# Refining a minibinder against a barstar family protein

The target is a barstar family protein from Streptomycetaceae, or possibly one domain of it. Its binding site combines strands rich in leucine, valine and alanine with neighboring helices that supply a tryptophan and several charged side chains.

Target sequence: MTHPSPPERLLAVARWDLLPGHPWAGLAATPAGDVRRVAVDGQRCRTKADLLTTWAQALAFPGYFGHNWDAFEECLGDVLHPAGDPDRPSARLLVVVTDADALLADAPGAELTTLLRILDAAAVDHLLAVLFAARDPSATEYRLRAAARAL

Starting minibinder, 74 residues: MNIILLDELEIEGLTVVIEYDKDENEIIVSIYDDGEELVLRFYMTLRMNEEQMDFTIRQAIEVVKERKAKAEAQ

Backbone model:
Amino acid sequence: MTHPSPPERLLAVARWDLLPGHPWAGLAATPAGDVRRVAVDGQRCRTKADLLTTWAQALAFPGYFGHNWDAFEECLGDVLHPAGDPDRPSARLLVVVTDADALLADAPGAELTTLLRILDAAAVDHLLAVLFAARDPSATEYRLRAAARAL
Amino acid sequence: MNIILLDELEIEGLTVVIEYDKDENEIIVSIYDDGEELVLRFYMTLRMNEEQMDFTIRQAIEVVKERKAKAEAQ
Repeated sequence: MTHPSPPERLLAVARWDLLPGHPWAGLAATPAGDVRRVAVDGQRCRTKADLLTTWAQALAFPGYFGHNWDAFEECLGDVLHPAGDPDRPSARLLVVVTDADALLADAPGAELTTLLRILDAAAVDHLLAVLFAARDPSATEYRLRAAARAL
Repeated sequence: MNIILLDELEIEGLTVVIEYDKDENEIIVSIYDDGEELVLRFYMTLRMNEEQMDFTIRQAIEVVKERKAKAEAQ
């Protein structure tokens, strides 16, 4: 009898200063539609190289993508705010990372910190949400938050 | 632990609880289903503007609804 895997739980990484006066009641009026949704398998992102390849495929980065963090950050920004139409709203993007237990699990911790810095900066400037699903949510949350604190 | 309740909302059959964690300096969002079971908890950076926070919470709500629907179909 095989041991069933525990169900995945969702995580999002955030750190923040309190914004006074935010009208949380407005959430009911926030539109749900017109969002590009991308799933990324964390098992295909165990190393920096695998992550860069997997995310490039999932987000359809152009063929000239250089497979380094600077190129990743630039291409992610282009997906979120294409340069060809400054009058159009920024793209609305949801990324769900499944099996986030494995995300950069075979890489130095600094690589995870770098990924989170890039995602956090993009989420501050654009409509980007990144949710992490994990089989061991407590351990994965601890790892993600520890990497985020190093920023 | 210094947790401050910021708001508690009923949205589309879910209870969304928004709290501030003074020790970690972050917002905690907890989403409960109609049976009061915690189905998602996540944390947000306060460097986001209001539109970005609303967008993120809305996407979390949609993912919770989708995963709940999948579980009920099994």

All structures and binding outcomes described here are predicted by computer, and none has been measured.

In the starting model, the binder's helix lays Phe55 and Gln59 across a nonpolar patch around target Val35 and Ala129, while its Ile57 meets target Trp24 and Leu27. The binder's fourth strand forms a backbone hydrogen bond with target Ala12, and its glutamates pair with target Arg37, Arg145 and Arg149. Each variant is built from, and compared with, the best design so far, called the reference.

## 1. N49W

The N49W change is predicted to be deleterious. Binder Asn49 lies in the loop before the helix and has no persistent contact with the target. With tryptophan there, the model cannot place the binder reliably. The loop may need a small polar residue, but the contacts offer no explanation.

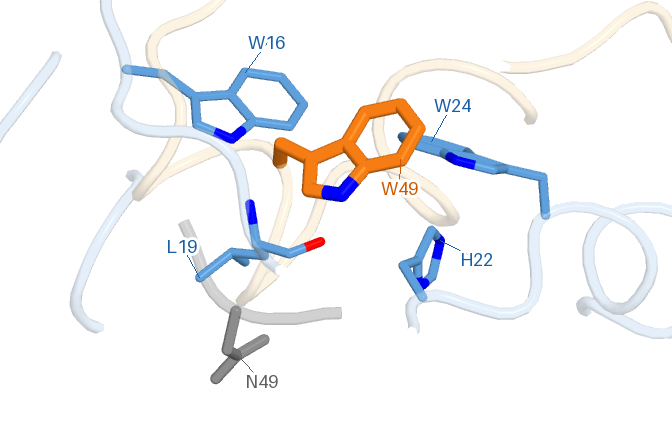
N49W laid onto the earlier design's pose, with the old side chain gray, the new one orange, and target Trp16, Leu19, His22 and Trp24 blue. The close-ups each come from a single predicted structure, whose polar contacts are dashed; the discussion ignores those that don't recur across predictions.

## 2. E26V

The calculation treats E26V as neutral. On the binder's third strand, Glu26 forms a salt bridge with target Arg145, whereas valine only grazes that arginine and target Leu10. The binder moves and gives up some packing against target Trp16, Leu19 and Trp24. The salt bridge appears dispensable, and the reference stands.

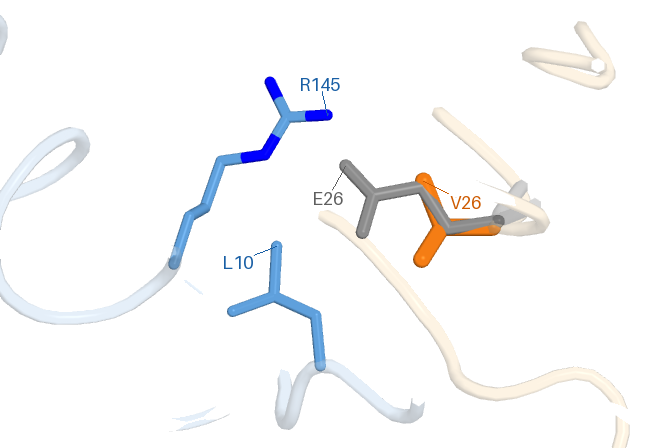
E26V beside target Leu10 and Arg145, with the old binder laid onto the new pose.

## 3. E26F

With E26F, predicted binding again stays level. Phenylalanine rests against target Arg145 in place of the salt bridge, and binder Met53 loses touch with target Leu19. Aromatic rings can suit arginine, but since valine does about as well, the simpler inference is that this position is permissive. Glu26 is retained.

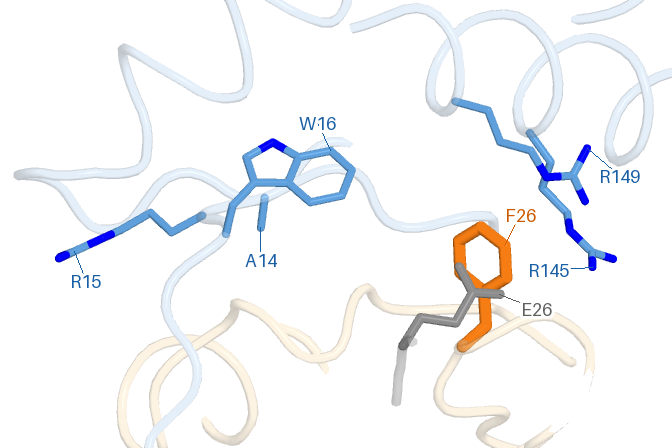
E26F with target Trp16, Arg145 and Arg149.

## 4. E50F

The E50F variant is less likely to bind, by the model. Glu50, at the start of the binder's helix, lies against target His22, and the phenylalanine version has no dependable placement. Glutamate often stabilizes the first turn of a helix, which is one possible reason for the loss.

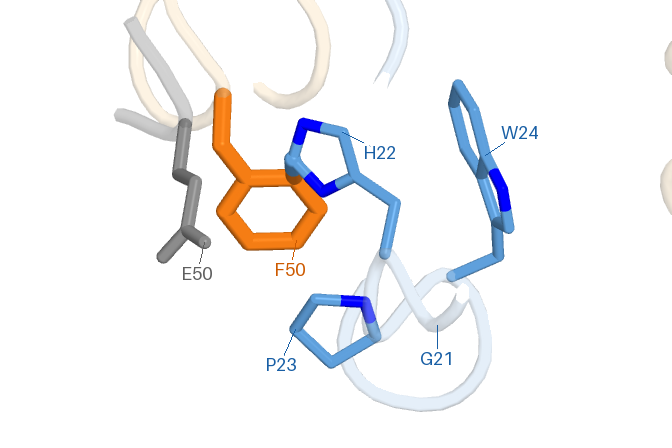
E50F near target Gly21, His22, Pro23 and Trp24.

## 5. R41K

The modelled interaction gets stronger with R41K, and this variant becomes the reference. On the binder's fourth strand, arginine brushes target Leu10, while lysine makes equally faint contact with target Glu8. Binder Arg58 also stops leaning on target Ala32. Lysine keeps the positive charge in a smaller group, but these marginal contacts do not account for the gain.

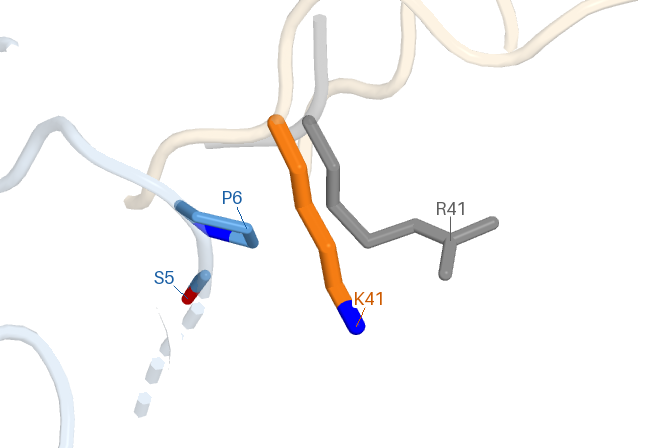
R41K with target Ser5 and Pro6.

## 6. M53V

M53V is neither favored nor disfavored by the calculation. Methionine and valine both reach target Trp24 from this position in the binder's helix, although the binder settles differently. The shorter side chain seems sufficient for that contact, without adding anything.

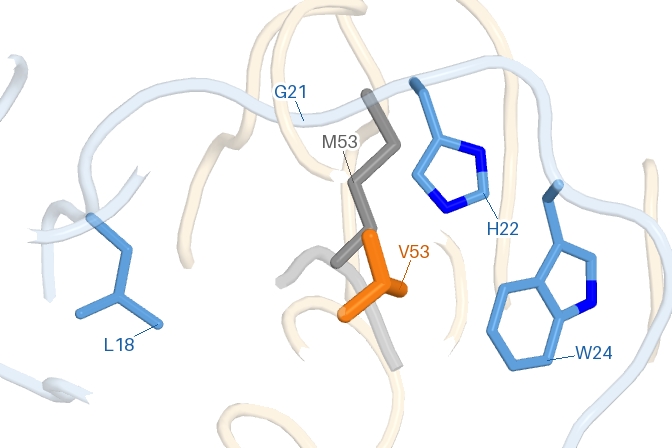
M53V near target Leu18, His22 and Trp24.

## 7. M53R

Placing a charge at the same position, M53R, is predicted to be neutral. Arginine keeps the contact with target Trp24 and extends to His22, while binder loop residues Leu46, Arg47 and Met48 gain backbone hydrogen bonds to target Trp16. Added contacts evidently need not improve a prediction, and Met53 stays.

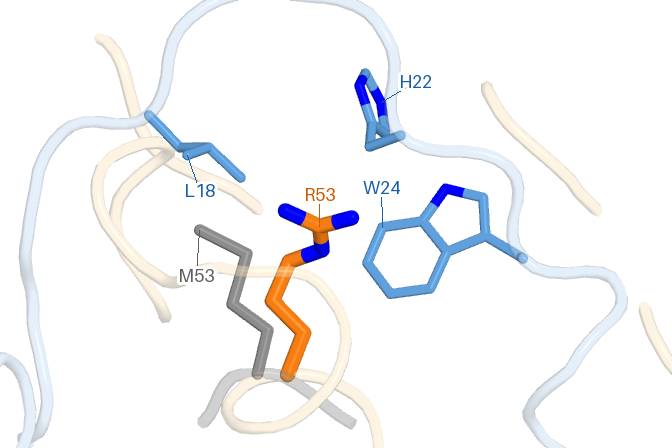
M53R alongside target Leu18, His22 and Trp24.

## 8. I18L

The I18L variant is predicted to bind about as well as the reference and is set aside. Ile18, on the binder's second strand, touches target Trp24, but leucine finds no lasting partner. Binder Leu9 meanwhile gains contact with target Leu27, so one nonpolar contact may offset another.

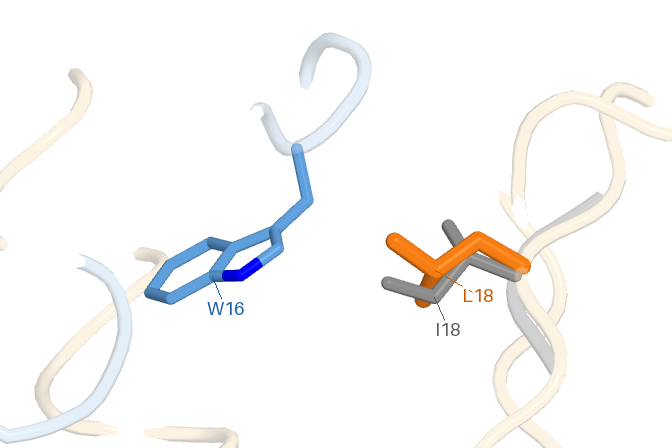
I18L and target Trp16, with the old binder laid onto the new pose.

## 9. T56N

T56N is predicted to be beneficial and joins R41K in the reference. Thr56, in the binder's helix, sits against target Ala129. Asparagine preserves that contact and adds a hydrogen bond to the backbone of target Leu128. Its amide reaches farther than threonine's hydroxyl, plausibly satisfying a polar backbone group amid nonpolar side chains.

Charge pairing may also contribute: binder Lys41 gains a salt bridge with target Glu141, although binder Glu24 loses its bridge to target Arg145.

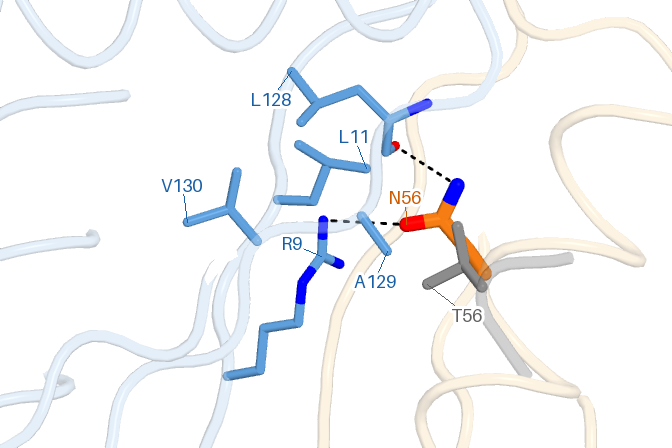
T56N with target Leu128, Ala129 and Val130.

## 10. Y43G

Removing a whole side chain with Y43G leaves the modelled interaction about as strong. Tyr43, on the binder's fourth strand, hydrogen bonds to target Glu141 and lies against both it and Arg145. Glycine keeps none of this, and binder Arg58 loses its hydrogen bond to the backbone of target Thr30. The tyrosine remains in the reference, though it may contribute less than its contacts suggest.

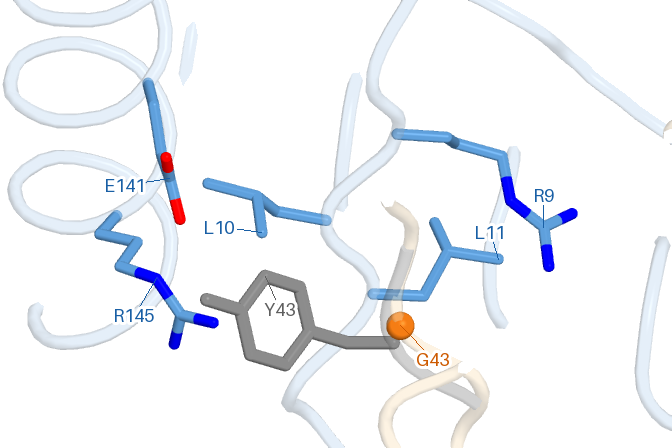
Y43G near target Leu11, Glu141 and Arg145.

## 11. Q52K

The model shows no clear preference for Q52K. In the binder's helix, Gln52 touches target Val124 and hydrogen bonds to its backbone. Lysine loses the bond and, as the binder repositions, stretches along target Val124, Asp125, His126 and Leu127. Broader packing may compensate for the missing bond.

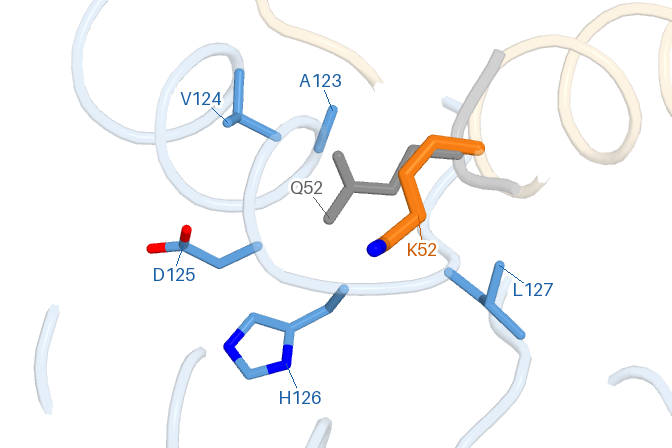
Q52K beside the target segment from Ala123 to Leu127.

## 12. N25V

N25V makes little difference to predicted binding. Asn25, on the binder's third strand, has no regular target partner, whereas valine meets target Trp16. Other binder leucines gain contacts with target Leu18, Trp24 and Leu27, but binder Arg58 loses its hydrogen bond to target Thr30. The exchange brings no net advantage, so Asn25 stays.

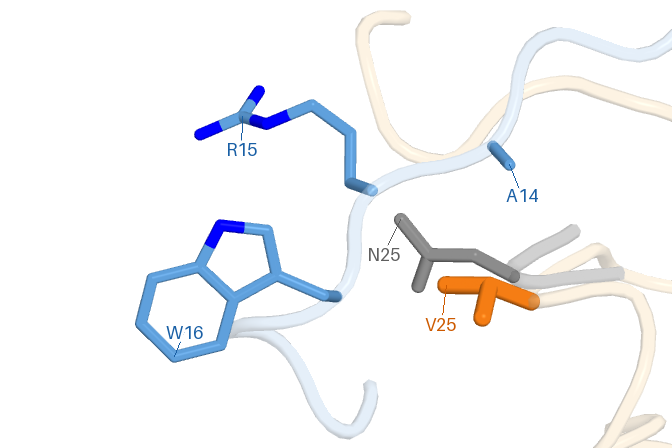
N25V with target Ala14, Arg15 and Trp16.

## 13. F42L

The calculation favors F42L, which is carried forward with R41K and T56N. Phe42, on the binder's fourth strand, makes no sustained target contact, and leucine only skims target Leu10 and Ala12. The binder also changes position. A smaller nonpolar side chain may let it seat better, since the new contacts alone seem too light to explain the result.

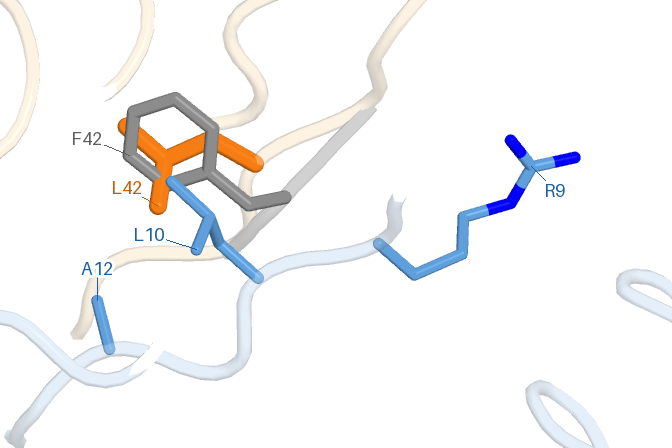
F42L near target Arg9, Leu10 and Ala12.

## 14. M48L

M48L is predicted to be neutral and is not adopted. Met48, in the loop before the binder's helix, contacts target Ala123, and leucine reaches Val124 as well. As the binder adjusts, its Gln52 gains a hydrogen bond to the backbone of target His126, while its Tyr43 leaves target Leu11. These effects may cancel.

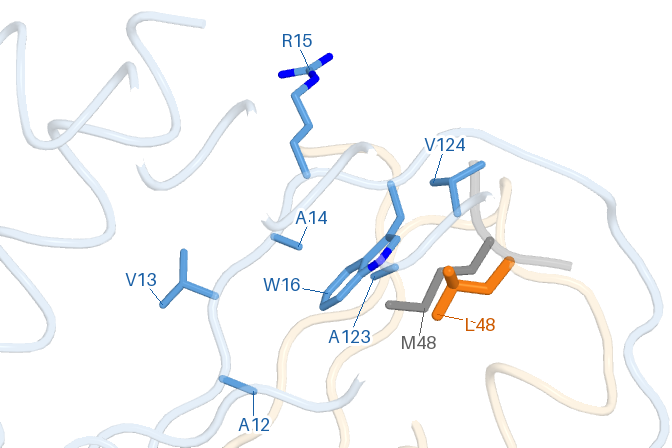
M48L with target Trp16, Ala123 and Val124.

## 15. Y43H

The modelled interaction gets weaker with Y43H. Histidine keeps the tyrosine's hydrogen bonds to target Ala12 and Glu141 and its contact with Arg145. It trades target Leu11 for Trp16 and adds a backbone bond to Ala14 as the binder moves.

Since glycine is tolerated here in an earlier reference, loss of the tyrosine ring is an incomplete explanation. Histidine may encourage a poorer placement, or the position may matter more once binder Leu42 is present.

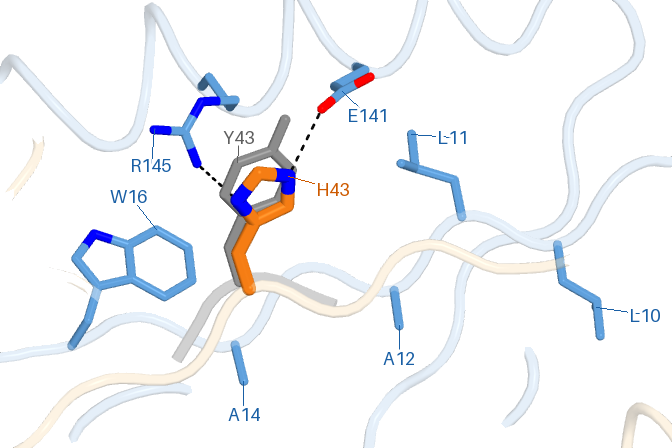
Y43H among target Leu11, Ala12, Ala14, Trp16, Glu141 and Arg145.

## 16. L40K

The L40K variant is predicted to bind worse. In the reference, Leu40 on the binder's fourth strand has no consistent target contact. Lysine forms a backbone hydrogen bond with target Leu10 but brings its positive charge close to target Arg9. The repositioned binder gains backbone bonds to target Ala14 and contact with Trp16, while its Tyr43 parts from target Leu11. Charge repulsion plausibly outweighs the added strand pairing.

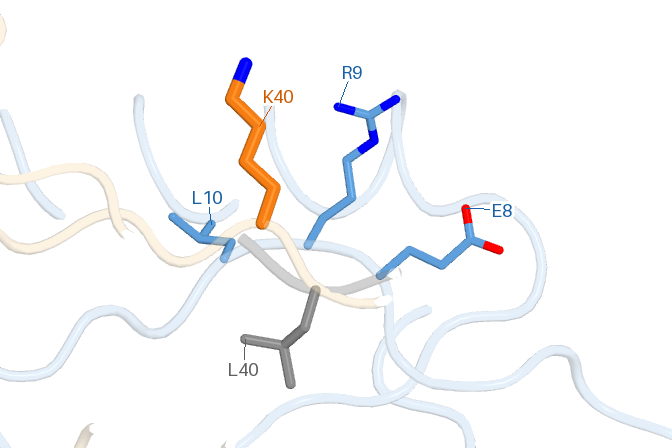
L40K beside target Glu8, Arg9 and Leu10.

## What the target wants from a binder

The best design is R41K+F42L+T56N. It is predicted to bind far better than the starting design, and its interface is modelled with confidence.

Final sequence: MNIILLDELEIEGLTVVIEYDKDENEIIVSIYDDGEELVLKLYMTLRMNEEQMDFNIRQAIEVVKERKAKAEAQ

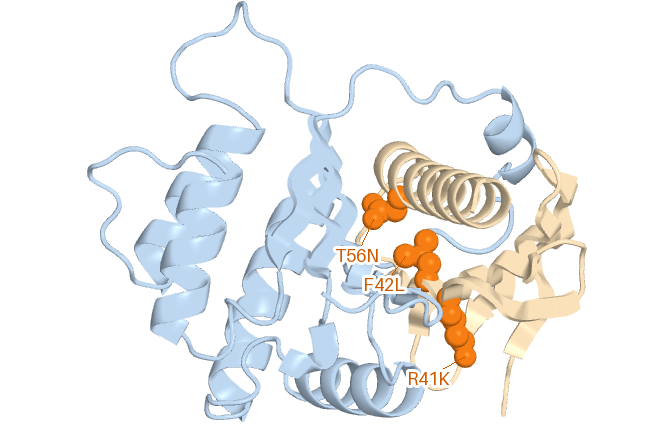
The final complex, with the target pale blue, the binder pale orange and the side chains changed by R41K+F42L+T56N as orange spheres.

The predictions favor a binder whose helix covers the target's nonpolar strands. Binder Phe55 occupies the patch around target Val35, Leu93 and Leu127, with binder Gln59 and Val63 extending the coverage. Binder Leu9, Ile18 and Ile57 gather around target Trp24. The helix positions among these are never varied, so their importance is inferred from the structure. Direct comparisons favor asparagine at binder position 56, where it reaches the target backbone, along with lysine over arginine at 41 and leucine over phenylalanine at 42.

Binder glutamates complement the target's arginines, although Glu26 is replaceable. Positions 18, 25, 48, 52 and 53 also accept the alternatives tried, without predicted gain. The calculations disfavor tryptophan at 49, phenylalanine at 50, histidine at 43 and lysine at 40, near target Arg9. Extra contacts alone are a poor guide to predicted binding at this site, so each should be weighed against local charge and the way the whole binder sits.